Engineer: The target is an isochorismatase hydrolase from Clostridium: MKKALLVIDAQEDFIGEQRNKKRFNYEEVDELVRNMNNKIRIYEKNKDEVIYIAHVLTSSFFNKKIFGYGIAGSFGAKIDKRIKIVSENYFEKQFANAFKNNNLIKFIKDNKIDEVELIGVDGTGCIAGTAKGAVHIGLKVTISNDAVGTRNIEKLLKISTKLKSFGVAYI

The starting design is an 85-residue minibinder: SKLLEDYDEFLDILQEKIKEELKEYLGDDDFEKEDIKEKVYMLLFMGFPVLDDVDDDEKELVLKLYKKFNKEIIKFEKKIIKKYG

Predicted starting complex, target first:
Amino acid sequence: MKKALLVIDAQEDFIGEQRNKKRFNYEEVDELVRNMNNKIRIYEKNKDEVIYIAHVLTSSFFNKKIFGYGIAGSFGAKIDKRIKIVSENYFEKQFANAFKNNNLIKFIKDNKIDEVELIGVDGTGCIAGTAKGAVHIGLKVTISNDAVGTRNIEKLLKISTKLKSFGVAYI
Amino acid sequence: SKLLEDYDEFLDILQEKIKEELKEYLGDDDFEKEDIKEKVYMLLFMGFPVLDDVDDDEKELVLKLYKKFNKEIIKFEKKIIKKYG
């Protein structure tokens, strides 16, 4: 049984010190970053895979105007400087479900990964979408509550109940 | 350019219309309004794979808003073709 940690959307636009804090109003970001780094260290020590997922949109007038985050080539699209980088495994996505990236699926299969743990942001968005995608491709899925940032806790309760019914473990 | 200025103005108006429509459906729930707004924008501008990321209980509203505002986009694009060739 092989494990990978997916570090999802831990980017300057979403958790960085210079982020739009009204829009991305995560509480206790320093603790969130610390908890993510603790998980990264555990996986590194155990020689398990660590994979970084970034939400990156093409640099078009349209994406800049409508979304205004994750723009390719921008500072905001970069992984937050406080996040520990222990591997070169890096995949970009444009949807909540990271497994829409076929190269990620290929990496999972080529490395015979059976189980993924998800950390990062947002608990009701990209974390949830990627968890659902992982279940659909037959992976065992764990979500680490203390290493996941969520803006809407009430929605998280509803979504987590649904994901648990699909076999997703919240720890 | 004048074309980009027209798009910029249209997108401002479109975003305000979507916000007003969401207020009618979701009232004072600012987090839910932002969440649904984002999903409508993703559907309008990134396409139908986004529906995989929309909860079943939200799909009816998201699709309803998509259908309404996609018509607005089509109307605007026809005006642009007429204006600039």
């Amino acid at each position: 049984m092989k494990k990978a940690l997916l570090v999802i959307d831990a980017q300057e636009d979403f958790i960085g010190e210079q982020r739009n804090k009204k829009r991305f109003n995560y509480e206790e970001v320093d603790e969130l970053v610390r908890n993510m780094n603790n998980k990264i260290r555990i996986y590194e020590k155990n020689k398990d895979e660590v994979i970084y997922i970034a939400h990156v949109l093409t640099s078009s007038f349209f994406n800049k105007k409508i979304f205004g985050y994750g723009i390719a080539g921008s500072f905001g699209a970069k992984i937050d400087k406080r996040i520990k980088i222990v591997s070169e495994n890096y995949f970009e996505k444009q949807f909540a479900n990271a497994f829409k990236n076929n190269n990620l699926i290929k990496f999972i299969k080529d490395n015979k990964i059976d189980e993924v743990e998800l950390i990062g942001v947002d608990g009701t968005g990209c974390i949830a979408g990627t968890a659902k995608g992982a279940v659909h491709i037959g992976l065992k899925v764990t979500i680490s509550n203390d290493a996941v940032g969520t803006r809407n806790i009430e929605k998280l309760l509803k979504i987590s109940t649904k994901l648990k019914s699909f076999g997703v473990a919240y720890i | 350019s004048k074309l980009l200025e027209d798009y910029d103005e249209f997108l401002d108006i479109l975003q305000e219309k979507i916000k007003e429509e969401l207020k009618e459906y979701l009232g004072d729930d600012d987090f839910e309004k932002e969440d649904i707004k984002e999903k409508v924008y993703m559907l309008l501008f990134m396409g139908f794979p986004v529906l995989d990321d929309v909860d079943d209980d939200e799909k009816e509203l998201v699709l309803k808003l998509y259908k309404k505002f996609n018509k607005e986009i089509i109307k605007f694009e026809k005006k642009i073709i007429k204006k600039y060739g």

What does the site look like?

Analyst: Target F61, F62, I66, F67 and F95 form a hydrophobic surface, met by binder L4, L11, Y41, M42, F45, M46, P49 and V50. Around it, target R23, K65, K100, K155, K158 and K162 pair with the binder's acidic residues. Every structure and binding effect here is computed, not measured. Each mutant is compared with the parent, the best design so far.

Engineer: In the binder, do D8I, G27D, F45E and M46N do anything to binding at all?

Analyst: D8 touches target F61 and K65, F45 meets target I66, and M46 meets target F67, Q94 and F95; G27 has no steady partner. Yes, they greatly weaken predicted binding, leaving no reliable pose. Polar groups facing the hydrophobic surface are a plausible cause, though no replacement is isolated.

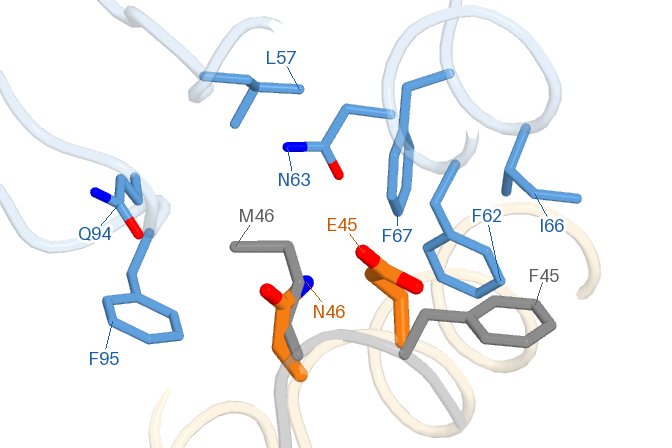
M46N and F45E overlaid on the parent's pose near target I66, F67 and F95, with old side chains gray, new ones orange and target residues blue. Here and below, any dashes link polar atoms that lie close in one sampled model; the discussion ignores those that don't recur across predictions.

Engineer: Sort L4A with F31M: stronger binder, weaker binder, or no change.

Analyst: L4 rests on target F61, and F31 grazes target N25 and N152. No change is predicted, so the parent stays. A4 nearly loses target F61 while M31 settles against target R151 and N152, so the effects may cancel.

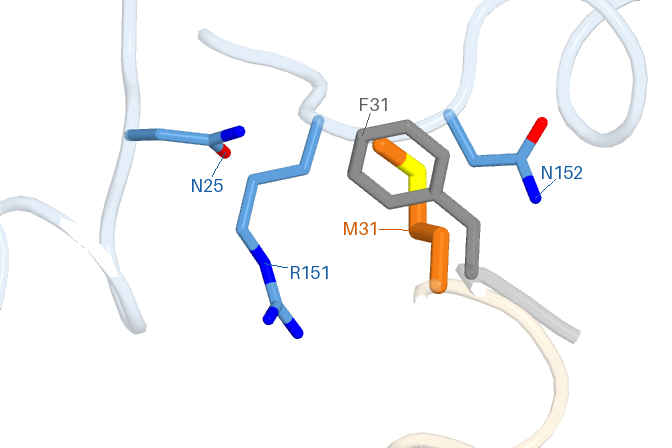
F31M beside target N25, R151 and N152.

Engineer: What is the expected outcome of E34D with Y41L?

Analyst: E34 has no lasting contact, and Y41 lies against target I66 and F67. Binding is expected to improve, and this becomes the parent. L41 keeps target I66, while D34 remains unengaged. Binder D53 and D55 gain contact with target F95 and I159 respectively, as binder D8 and F45 leave target F61 and I66. The smaller leucine may let the binder settle differently, but E34D could contribute.

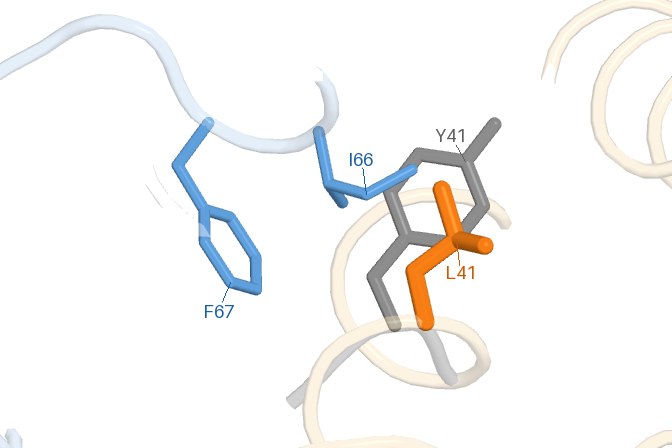
Y41L beside target I66 and F67.

Engineer: Do M42W and P49I affect binding at all?

Analyst: M42 sits on target F67, and P49 on target F95. Not really: the prediction is neutral, and neither is kept. Both new residues retain those partners, and the I49 backbone hydrogen-bonds to target K100. Binder L41 gains target F67, while binder D55 loses target I159. These positions seem to tolerate more hydrophobic bulk.

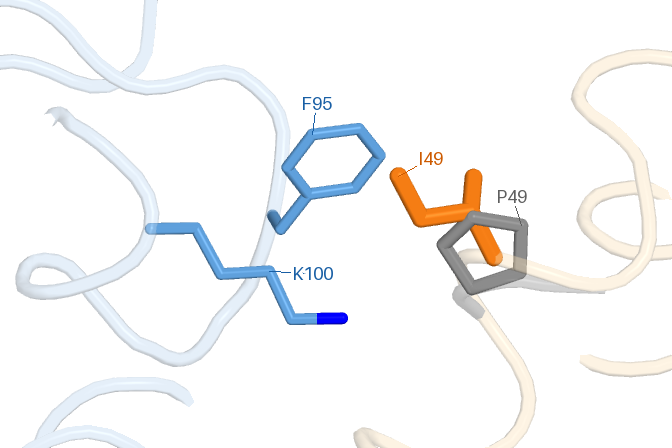
P49I beside target F95 and K100.

Engineer: Stronger, weaker or unchanged: E32H, F45L, D53Q and D55Q?

Analyst: E32 brushes target N152, F45 now touches target F62, D53 holds target F95 and A96, and D55 meets target K155 and I159. The mutant is predicted to be much weaker, with no dependable pose, and is dropped. Removing acids near a basic surface may hurt, as may losing the ring at 45.

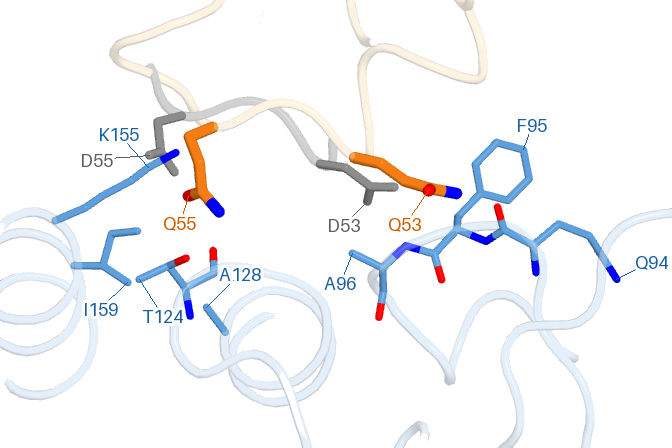
D53Q and D55Q overlaid on the parent's pose near target F95, A96, K155 and I159.

Engineer: What should I expect from F31Y, M42F, D53S and D57G?

Analyst: F31 lies against target R151 and N152, and M42 against target F67. D53 hydrogen-bonds to the target A96 backbone, and D57 pairs with target K158. Expect greatly diminished binding, so the parent stands. The pose is too uncertain to show why, though acidic contacts are again removed.

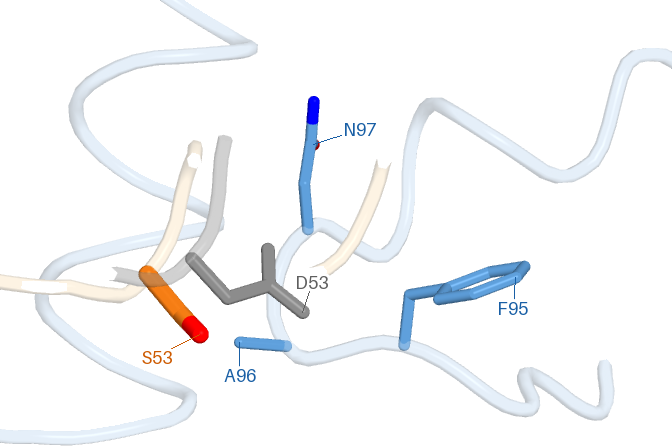
D53S beside target F95, A96 and N97.

Engineer: Do L11D, E38V, M46Y and P49Y change binding?

Analyst: L11 nestles among target F62, K65 and I66, and E38 engages target R23, F67 and Y69. M46 and P49 share target F95, with M46 also reaching target F67 and Q94. Yes, modelled binding falls sharply, no convincing pose emerges, and the mutant is discarded. Burying a charge at 11 is one suspect, alongside lost polar bonds at 38 and crowding by the tyrosines.

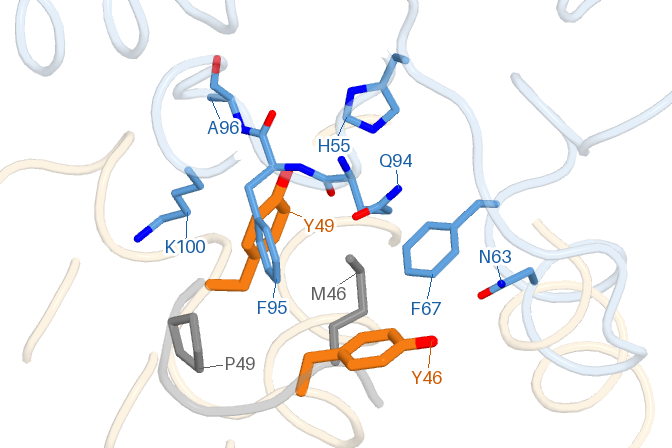
M46Y and P49Y overlaid on the parent's pose near target F67, Q94 and F95.

Engineer: Which bin takes M42R alone: stronger, weaker or no change?

Analyst: M42 leans on target F67. The prediction is a stronger binder, which becomes the parent. R42 keeps that contact and hydrogen-bonds to the target Q94 backbone, while binder Y7 gains target F61. Arginine probably suits this spot because its long stem covers the ring while its tip reaches a polar partner.

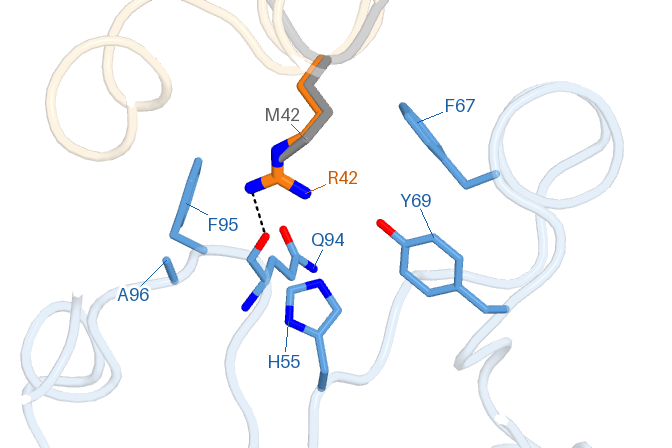
M42R among target F67, Y69 and Q94.

Engineer: What is the likely outcome of V50A?

Analyst: V50 touches target F95. Predicted binding improves, and the replacement is carried forward. A50 still touches that ring, and binder F45 regains target I66. A smaller side chain may let the neighbouring helices seat more comfortably.

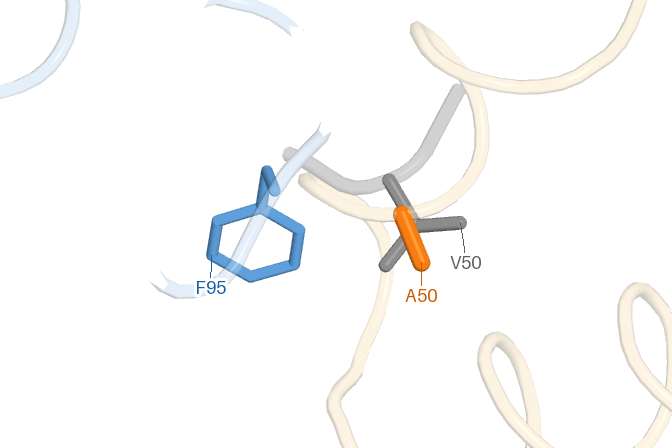
V50A beside target F95.

Engineer: Do D8F, D35N, R42I and D56G make any difference?

Analyst: D8, D35 and D56 form salt bridges with target K65, K155 and K162 respectively, and R42 covers target F67. Yes, computed binding is far weaker, so the parent stays. There is no trustworthy pose, but losing those charge pairs and the arginine's polar tip could explain it.

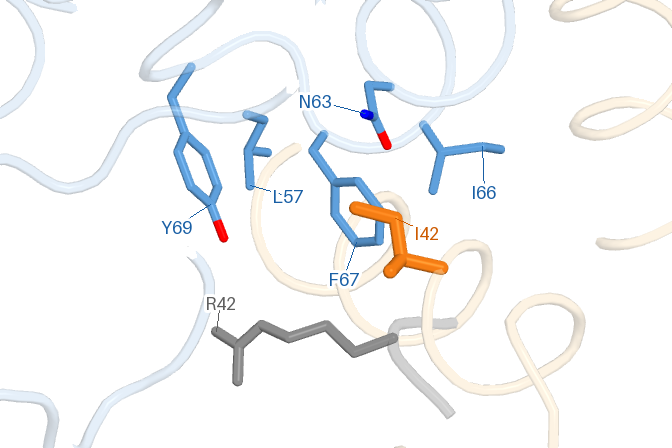
R42I overlaid on the parent's pose near target I66, F67 and Y69.

Engineer: Sort M46F with E58Q: stronger, weaker or unchanged.

Analyst: M46 contacts target F67, Q94 and F95, and E58 pairs with target K155. Predicted binding is unchanged, and neither is adopted. F46 trades target Q94 for target L57 and N63, while Q58 only skims target K155. Binder R42's intermittent bond to target Q94 reappears. Extra packing may offset the lost salt bridge.

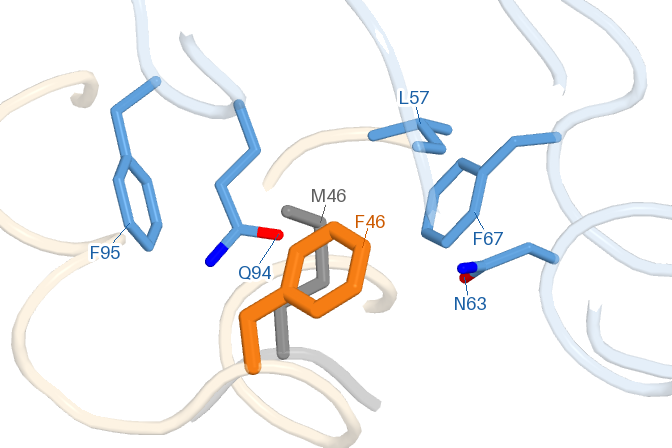
M46F among target L57, N63, F67, Q94 and F95.

Engineer: What is expected of E38D?

Analyst: E38 forms a salt bridge with target R23, lies against target F67 and Y69, and hydrogen-bonds to that tyrosine. Binding is expected to diminish, so the parent stands. D38 keeps only the salt bridge. In this parent, the shorter acid apparently cannot reach the rings as well.

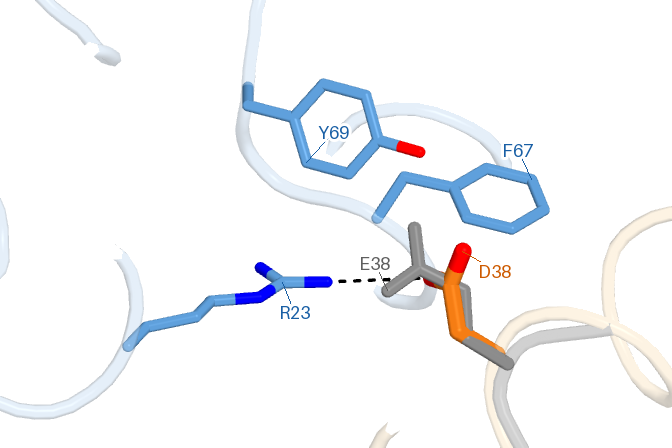
E38D beside target R23, F67 and Y69.

Engineer: Do L3I, D8S, Q15M and D29N do anything to binding?

Analyst: D8 pairs with target K65, and Q15 touches target I66; L3 and D29 have no regular partners. Yes, they strengthen predicted binding, giving a new parent. S8 hydrogen-bonds to target K65, M15 rests on target I66, and the other two remain unengaged. Methionine may match isoleucine better than glutamine does, but the credit belongs to the set.

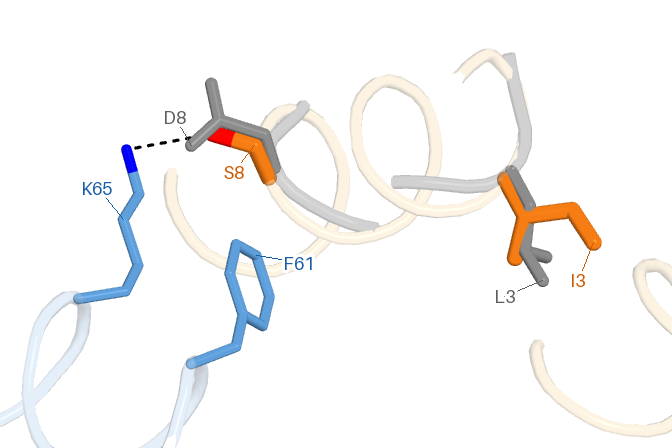
D8S and L3I with target F61 and K65.

Engineer: Stronger, weaker or no change for R42Q, F45Y, P49A and E58F?

Analyst: The old residues meet target F67, I66, F95 and K155 respectively. The mutant is predicted to be far weaker, lacks a settled pose and is not kept. Disturbing the hydrophobic centre while removing a salt bridge may be too much at once.

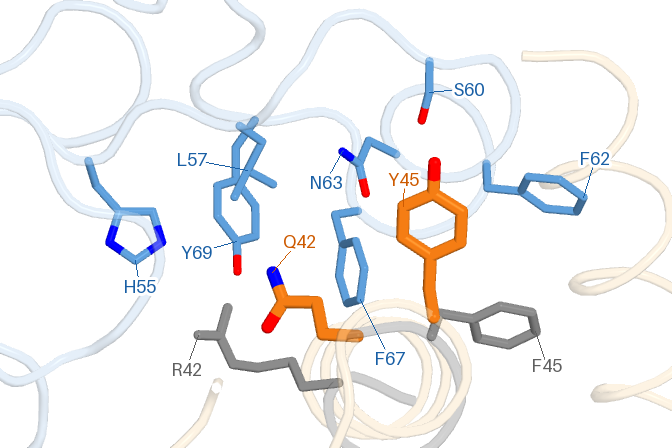
R42Q and F45Y overlaid on the parent's pose near target F62, F67 and Y69.

Engineer: What outcome is expected from I13V, F31N, E38D and F69Y?

Analyst: Binder I13 and F69 make no steady target contact. F31 lies on target R151 and N152, and E38 engages target R23, F67 and Y69. Improved binding is expected, and this becomes the parent. N31 hydrogen-bonds to target N25 and the target R151 backbone, and binder D35 switches from target K155 to R151. Binder V13 and Y69 stay unengaged. This time D38 keeps all of glutamate's contacts. Perhaps N31 shifts the helix enough for the shorter acid to reach, which would explain why a replacement that hurts alone fits here.

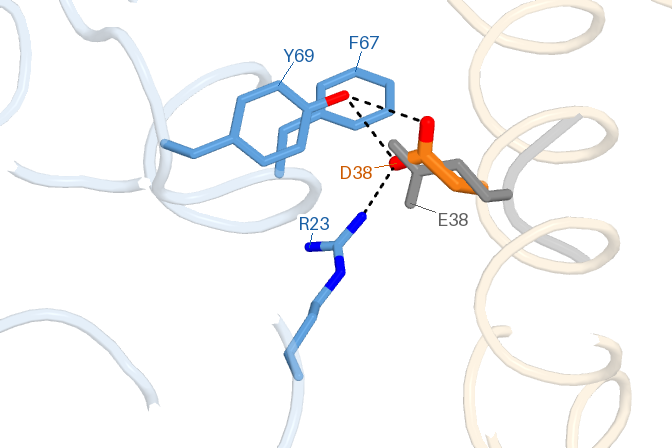
E38D with target R23, F67 and Y69.

Engineer: Does D38G affect binding at all?

Analyst: D38 holds target R23, F67 and Y69. Yes, it weakens predicted binding, and the parent stays. G38 merely grazes target F67, and binder R42 loses its bond to target Q94. The missing side chain probably accounts for this, and glycine may also loosen the helix.

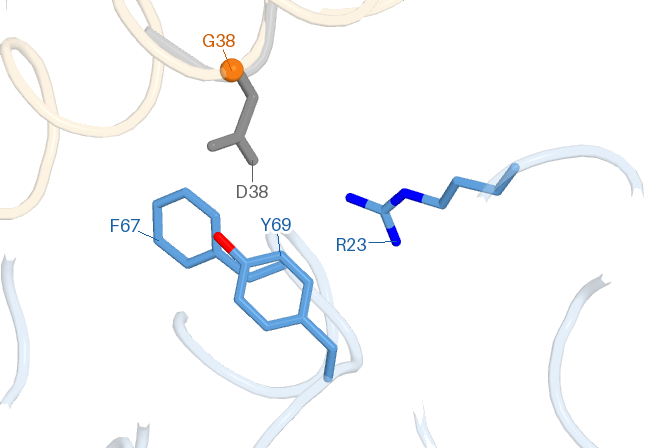
D38G beside target R23, F67 and Y69.

Engineer: Which design comes out best overall?

Analyst: The current parent, carrying L3I, D8S, I13V, Q15M, D29N, F31N, E34D, E38D, Y41L, M42R, V50A and F69Y. Its interface is confidently modelled, and it is predicted to bind far better than the start.

Its sequence is: SKILEDYSEFLDVLMEKIKEELKEYLGDNDNEKDDIKDKVLRLLFMGFPALDDVDDDEKELVLKLYKKYNKEIIKFEKKIIKKYG

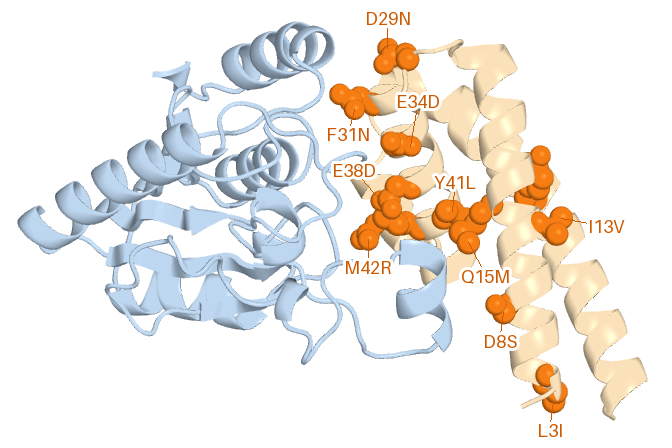
The whole final complex, with the target pale blue, the binder pale orange and side chains that differ from the start as orange spheres.

Engineer: So what does this target want from a binder?

Analyst: The predictions favor a hydrophobic centre, with binder L11, M15, L41, F45 and M46 covering the target's F61 to F67 stretch, and binder M46, P49 and a small residue at 50 against target F95. Arginine at 42 and alanine at 50 have the clearest support, because each helps as a single replacement.

At the edge, they favor an acid at binder 38 that reaches both target R23 and Y69, its best length apparently depending on its neighbours. Binder acids at 12, 35, 52, 55, 56 and 58 face the basic rim, and binder D53 holds the target A96 backbone. Neutral hydrogen-bonding residues fit at binder 8 and 31, though that evidence comes from combined replacements.

The predictions argue against glycine at 38 and, less specifically, against putting acids in the hydrophobic centre or stripping several from the rim at once. Extra hydrophobic bulk at 42, 46 or 49 brings no predicted gain in the combinations tried.